Q: What are the two sequences?

A: The target is a helix-turn-helix protein from Bacillota: MYTKRELTPFGVAVKKALIDRRMTQQELARRIGTSRQYLDLILFGQRAGTQYVTRIIKALDLRIEDNEKTA

The starting binder is a nanobody, numbered sequentially along its chain: QVQLVESGGGLVQAGGSLRLSCAASGSISKYILVGWYRQAPGKQRELVAAILFYVQIIYADSVKGRFTLSRDNAKNTVYLQMNSLKPEDTAVYYCNVASRDDYWGQGTQVTVSS

In silico complex, binder last:
């Protein structure tokens, strides 16, 4: 038996940023002060993670692509 | 840099409703997080509700089903509709937008009496 789940839009952005920076999810969890397992729950939308969301954004320097024409 | 101004706070009886507004001096659509935090006396500031990456809305468990976050991009304004208010919702509510840098409003007091 397996459990099927999908990344949230935030989770996708985080996974992409980890790849771009060659950083593991474990290292990100350490930087923001949580476990890899709890971070995983946040990225898959199983926990809101309201305490950590801003820390994640800053740690990865997440940005919205600037596309003024599609506003 | 953006300036944020909150309004709509006040005193309300338990069970009542308030609608908070946050007017921004510029576009808020470029921020990864747009939303509301609150801080009660003696407690740490906590995220109450936020829009992440344009479409994903998250709520603290304590407010789910009672609070609704929305925005009006044409007016660069974010709203927090607070229904079924409880005394434990008493706090200063802050508007926040965040990316690499973040910006905060001055806060608006919400007090819920029993």
């Amino acid at each position: 038996m397996y459990t099927k789940r999908e990344l949230t839009p935030f989770g996708v952005a985080v996974k992409k940023a980890l790849i771009d920076r060659r950083m593991t999810q474990q290292e990100l969890a350490r930087r923001i002060g949580t476990s890899r397992q709890y971070l995983d729950l946040i990225l898959f939308g199983q926990r809101a993670g309201t305490q950590y969301v801003t820390r994640i954004i800053k740690a990865l320097d997440l940005r919205i692509e600037d596309n003024e024409k599609t506003a | 840099q953006v300036q944020l101004v909150e309004s709509g706070g006040g005193l309300v009886q338990a069970g009542g409703s308030l609608r908070l507004s946050c007017a921004a001096s510029g576009s808020i659509s470029k921020y990864i997080l747009v939303g509301w935090y609150r801080q009660a006396p003696g407690k740490q500031r906590e995220l109450v509700a936020a829009i992440l990456f344009y479409v994903q809305i998250i709520y603290a468990d304590s407010v789910k089903g009672r609070f609704t976050l929305s925005r009006d991009n044409a007016k660069n304004t974010v709203y927090l509709q607070m229904n079924s208010l409880k005394p434990e919702d008493t706090a200063v509510y802050y508007c926040n937008v965040a990316s690499r840098d973040d910006y905060w409003g001055q806060g608006t007091q919400v007090t819920v009496s029993s």

Q: Where is the site?

A: It spans the target's helical residues P9, F10, A13, V53, T54, I57, K58 and I64, and its loop residues T8, A48, T50, D61, L62, R63 and E68. All structures and binding outcomes here are predictions from modelled complexes, not measurements. The starting binder has no reliable pose, so its contacts are unknown.

Q: The first trial changes the binder's CDR1: K to Y at position 30 and L to M at 33. Could that boost binding?

A: No, predicted binding stays about level. The pose remains uncertain, and neither replacement is kept.

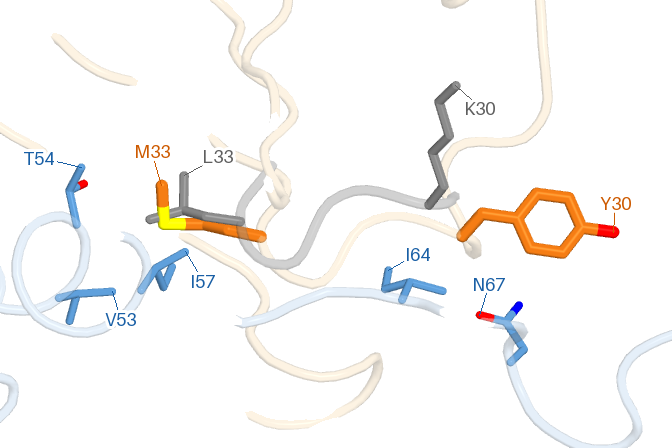
Replacements at 30 and 33 near target V53, I57 and I64, with old side chains gray, new ones orange and target residues blue. Throughout, dashed lines are the polar contacts of just the one model drawn; a bond that most other predictions lack is treated as absent in the text.

Q: True or false: I to Y at 58 in CDR2, with D to E at 102 in CDR3, would outperform the starting design.

A: False, it is predicted to underperform. Without a dependable pose, neither replacement can be blamed.

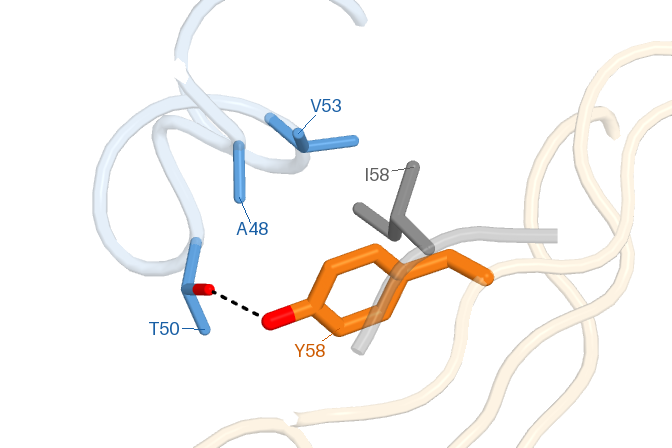
I to Y at 58, with target A48, T50 and V53.

Q: Do Y to F at 31 in CDR1 and V to L at 55 in CDR2 tighten or loosen the modelled complex?

A: Neither, it is about unchanged. Both are conservative, and the binder still has no settled position.

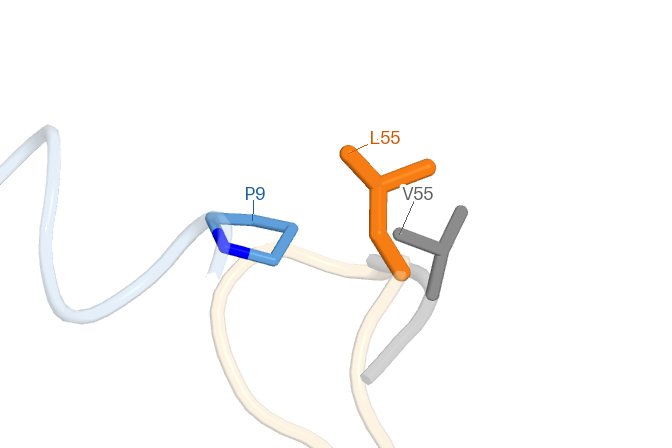
V to L at 55, beside target P9.

Q: How do L to I at 33 and L to Q at 52, in CDR2, affect the bound state?

A: It is predicted to be destabilised. Losing a hydrophobic side chain at 52 may matter, but no trustworthy contacts support that.

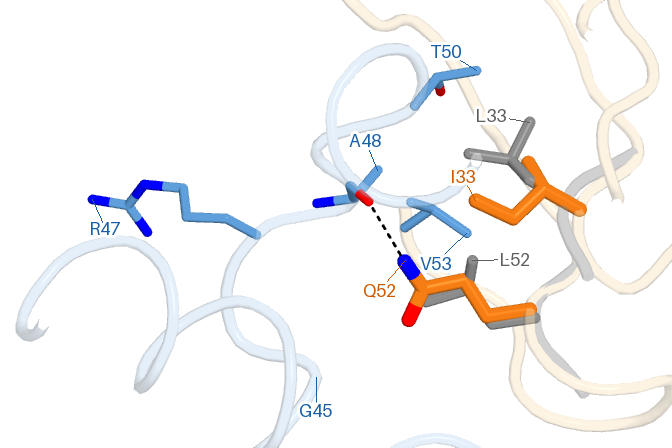
Replacements at 33 and 52, the old binder overlaid on the new pose, near target A48, T50 and V53.

Q: Would L to T at 33, with R to Y at 100 in CDR3, mature affinity?

A: No, predicted affinity erodes. The pair removes hydrophobic surface and a positive charge, and the uncertain pose cannot separate their effects.

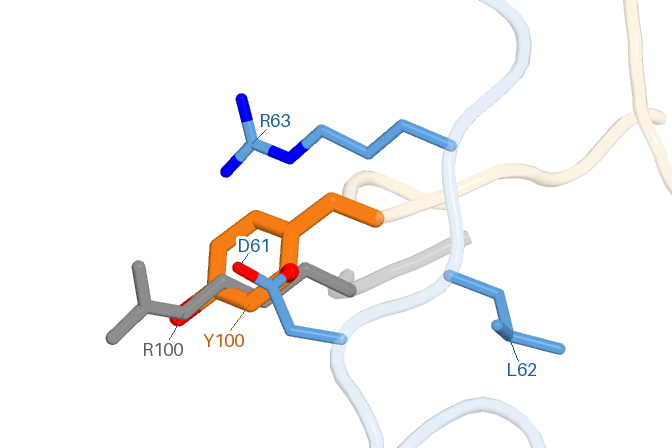
R to Y at 100, with target D61, L62 and R63.

Q: What do Y to L at 31 and Q to I at 56, in CDR2, do to affinity?

A: They reduce it in the model. Both new side chains are aliphatic and cannot hydrogen bond, but the cause is unresolved.

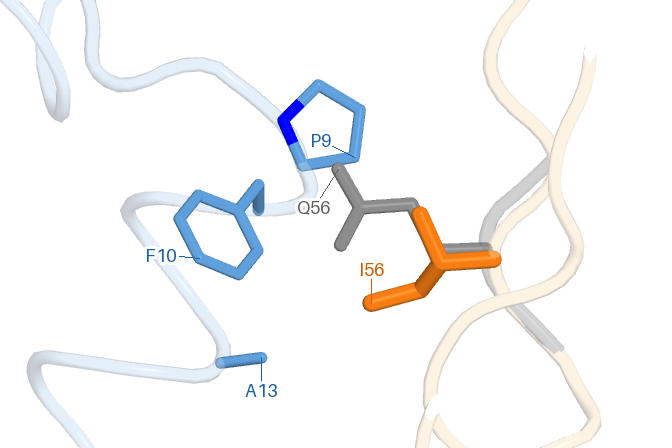
Q to I at 56, the old binder overlaid on the new pose, near target P9, F10 and A13.

Q: Could F to L at 53 and Q to F at 56, both in CDR2, boost binding?

A: No, they likely reduce it. Q56 is again replaced in a weaker design, though never alone.

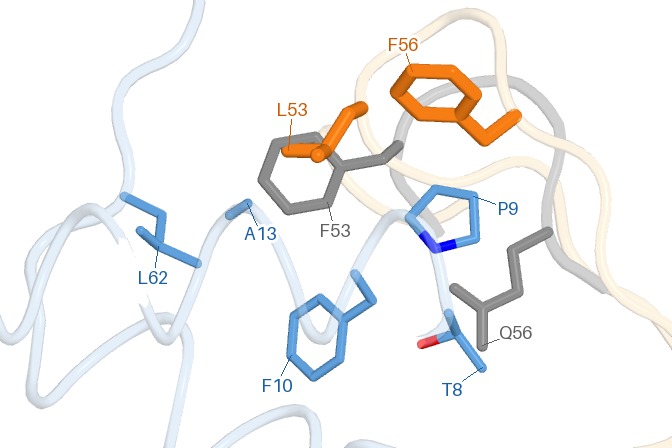
Replacements at 53 and 56, with target T8, P9, F10 and L62.

Q: True or false: F to H at 53 with I to F at 58 would beat the starting design.

A: False, it is expected to do worse. Both aromatics tried at 58 accompany losses, though with partners and no credible pose.

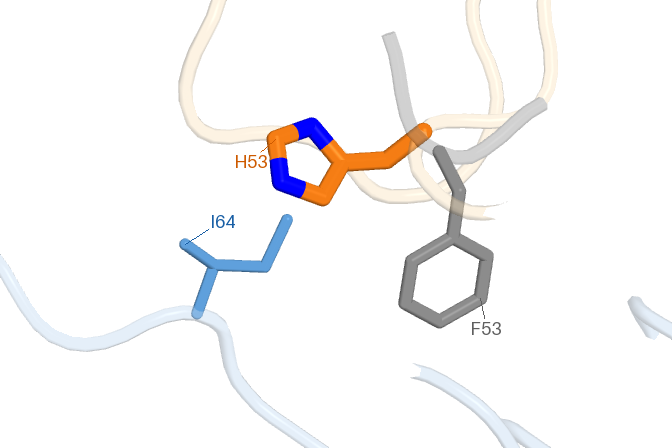
F to H at 53, the old binder overlaid on the new pose, beside target I64.

Q: Does L to Y at both 33 and 52 tighten or loosen the complex?

A: It loosens the modelled complex. The larger rings bring no definite pose, leaving the reason unclear.

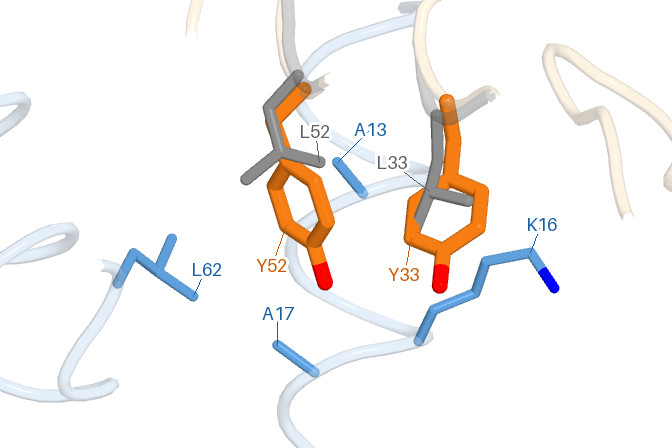
Tyrosines at 33 and 52, the old binder overlaid on the new pose, near target A13, K16 and L62.

Q: How does Y to F at 59, in CDR2, affect the bound state?

A: It is essentially unaltered in the prediction. Removing the hydroxyl settles no pose, and the starting design remains the best design so far.

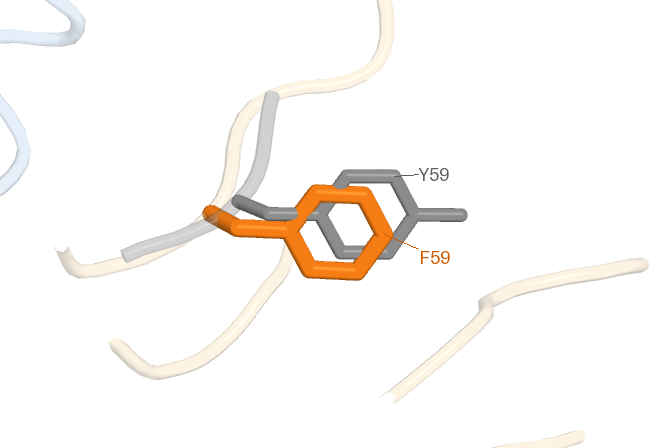
Y to F at 59, with no target residue close enough to draw.

Q: Would Y to R at 54, in CDR2, mature affinity?

A: Yes, predicted affinity rises greatly, and the replacement is kept. A confident pose appears, with binder R54 lying against target I64. Arginine's long hydrocarbon stem can cover a hydrophobic residue, and its charge may suit the target's nearby E65 and E68, although no salt bridge is seen.

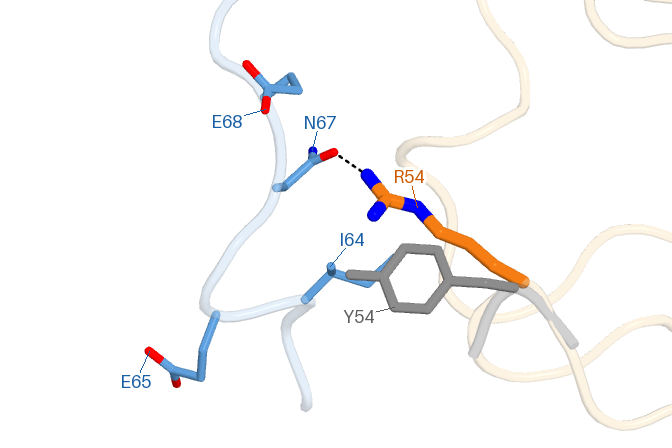
Y to R at 54, with target I64, E65, N67 and E68.

Q: Binder I32, in CDR1, now touches target I57, L62, R63 and I64, while binder D102 forms a salt bridge with target K58. What do I to A at 32 and D to E at 102 do to affinity?

A: They raise it greatly in the model, and both are carried forward. A32 touches only target I57, while E102 keeps the salt bridge and also packs against K58. Binder I58 gains target A48 and V53, and binder L52 loses V53.

A smaller residue at 32 may let the binder settle differently, while glutamate reaches farther along the lysine. Neither earns sole credit, and E102 appeared earlier in a weaker pair.

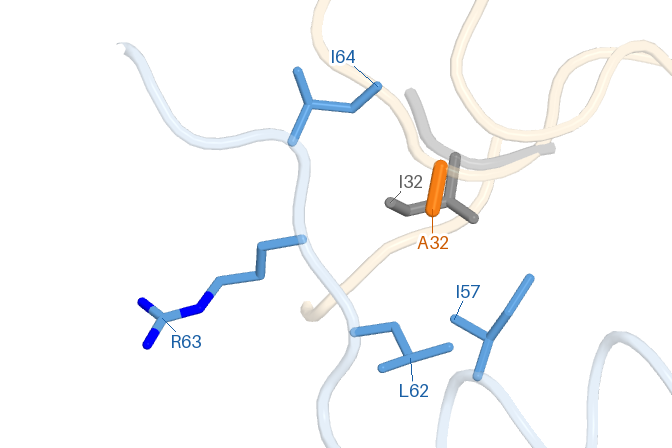
I to A at 32, with target I57, L62, R63 and I64.

Q: Binder K30 grazes target I64, and binder F53 contacts target F10, A13, L62 and I64. Could K to D at 30 with F to L at 53 boost binding?

A: Yes, it likely does, giving a new best design so far. D30 still only grazes I64, and L53 keeps F10 and I64. Binder L52 regains target V53, while binder Q56 loses target P9.

Leucine may fit more easily, or aspartate may suit the target's R63. The same leucine accompanied a loss alongside F56, so its own contribution is uncertain.

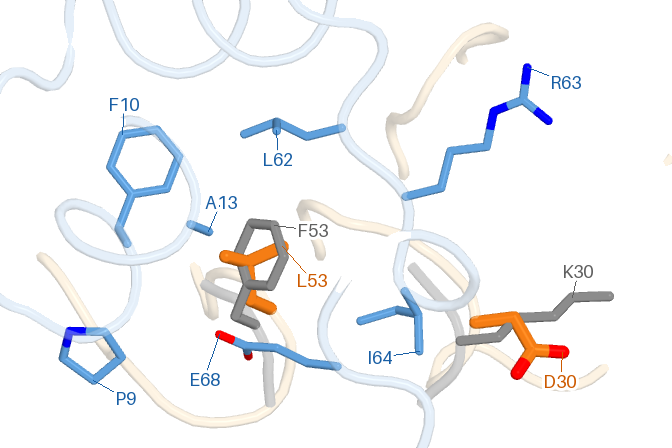
Replacements at 30 and 53, with target F10, A13, L62, R63 and I64.

Q: Binder L52 rests on target F10 and V53. True or false: L to P at 52 would outperform the best design so far.

A: False, it is predicted to underperform badly. Proline touches the same residues, but neighbours shift: binder Q56 loses its packing on target T8, while binder L33, L53 and V55 gain target V53, L62 and F10 respectively. Proline's rigid backbone may distort CDR2 in a way that extra contacts cannot repay.

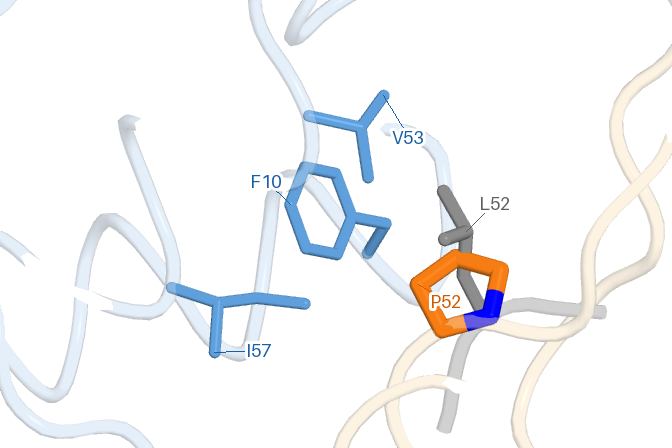
L to P at 52, with target F10, V53 and I57.

Q: Binder Y31 brushes target I64, and binder L53 packs against target F10 and I64. Do Y to N at 31 and L to I at 53 tighten or loosen the complex?

A: They loosen the modelled complex greatly, and the pose becomes unreliable. Isoleucine branches nearer the backbone and may fit poorly, or the ring at 31 may support its loop.

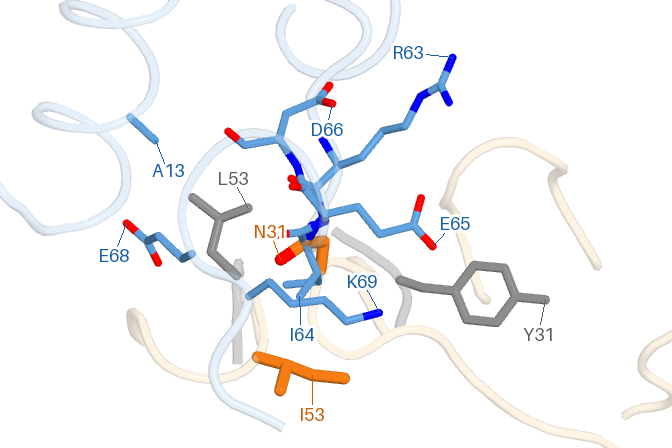
Replacements at 31 and 53, overlaid on the earlier pose, near target A13, R63 and I64.

Q: Binder Y31 only skims target I64, as binder Y59 does target A48 and T50. How does Y to R at both positions affect the bound state?

A: It is predicted to be severely destabilised, with no dependable pose. Such light contacts do not explain the loss. Every nonaromatic residue tried at 31 accompanies a decline, hinting at a structural role, though always with a second replacement.

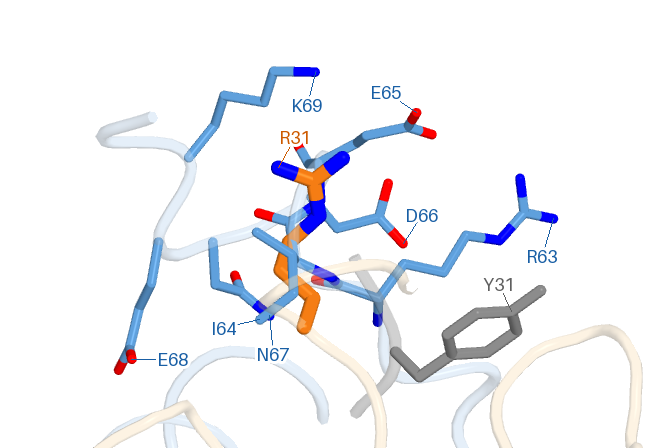
Y to R at 31, overlaid on the earlier pose, near target R63, I64 and E65.

Q: Binder D30 grazes target I64, and binder L33 sits against target I57. Would D to N at 30 with L to F at 33 mature affinity?

A: No, predicted affinity erodes sharply. N30 still grazes I64, and F33 spreads over target V53, T54 and I57. However, the binder's framework Y37 loses its hydrogen bond to target T54, and binder E102 stops packing against target K58. The ring may wedge the surfaces apart, though the lost charge at 30 could also matter.

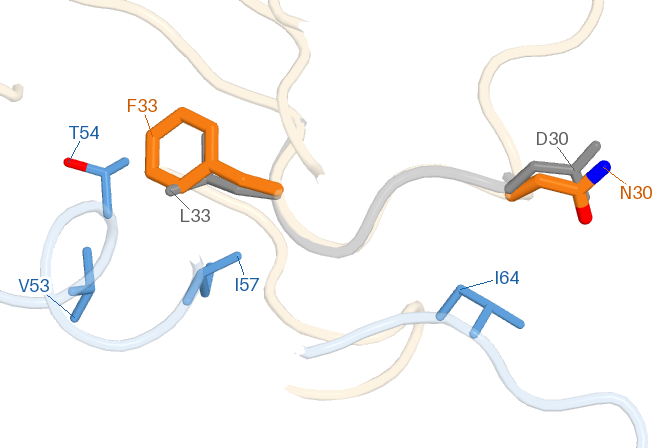
Replacements at 30 and 33, with target V53, T54, I57 and I64.

Q: Binder I58 lies against target A48 and V53. What does I to P at 58 do to affinity?

A: It greatly reduces predicted affinity, and the pose is no longer dependable. Proline probably sacrifices hydrophobic packing and disturbs the backbone.

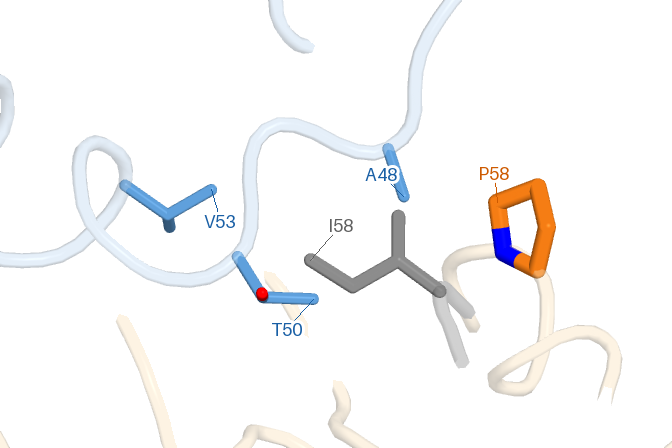
I to P at 58, with target A48, T50 and V53.

Q: Which design is best overall?

A: The one carrying D30, A32, L53, R54 and E102, predicted to bind far better than the start: QVQLVESGGGLVQAGGSLRLSCAASGSISDYALVGWYRQAPGKQRELVAAILLRVQIIYADSVKGRFTLSRDNAKNTVYLQMNSLKPEDTAVYYCNVASRDEYWGQGTQVTVSS

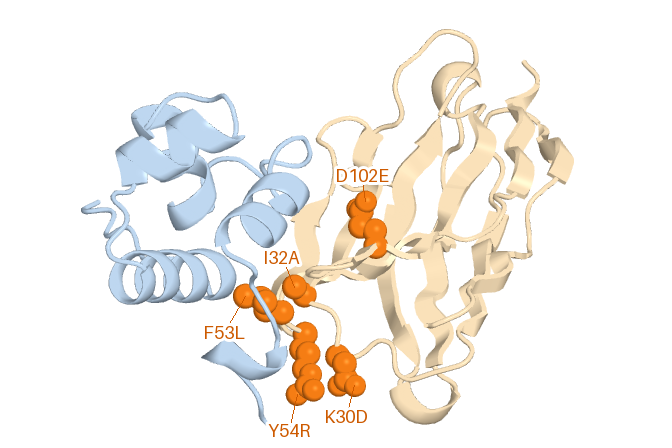
The final complex, with the target pale blue, the binder pale orange and side chains differing from the start as orange spheres.

Q: What does this target want from a binder?

A: The predictions favor modestly sized hydrophobic side chains on its nonpolar surface. Binder A32 and L33 cover target I57, while binder L52, L53 and I58 share target F10, A48, V53 and I64. Binder V55 meets target P9, and framework L47 meets target T50. Arginine at binder position 54, against target I64, is the only replacement shown to help by itself.

Polar anchors complete the modelled interface. Binder Q56 hydrogen bonds to target T8 and the backbone of F10, binder Y37 hydrogen bonds to target T54, and binder E102 pairs with target K58. Binder R100 remains near the like-charged target R63, with no demonstrated remedy.

The predictions most clearly disfavor proline at binder positions 52 and 58. More tentatively, because the evidence comes from paired replacements, they favor keeping an aromatic at 31 and glutamine at 56, and avoiding bulky rings at 33, 52 and 58.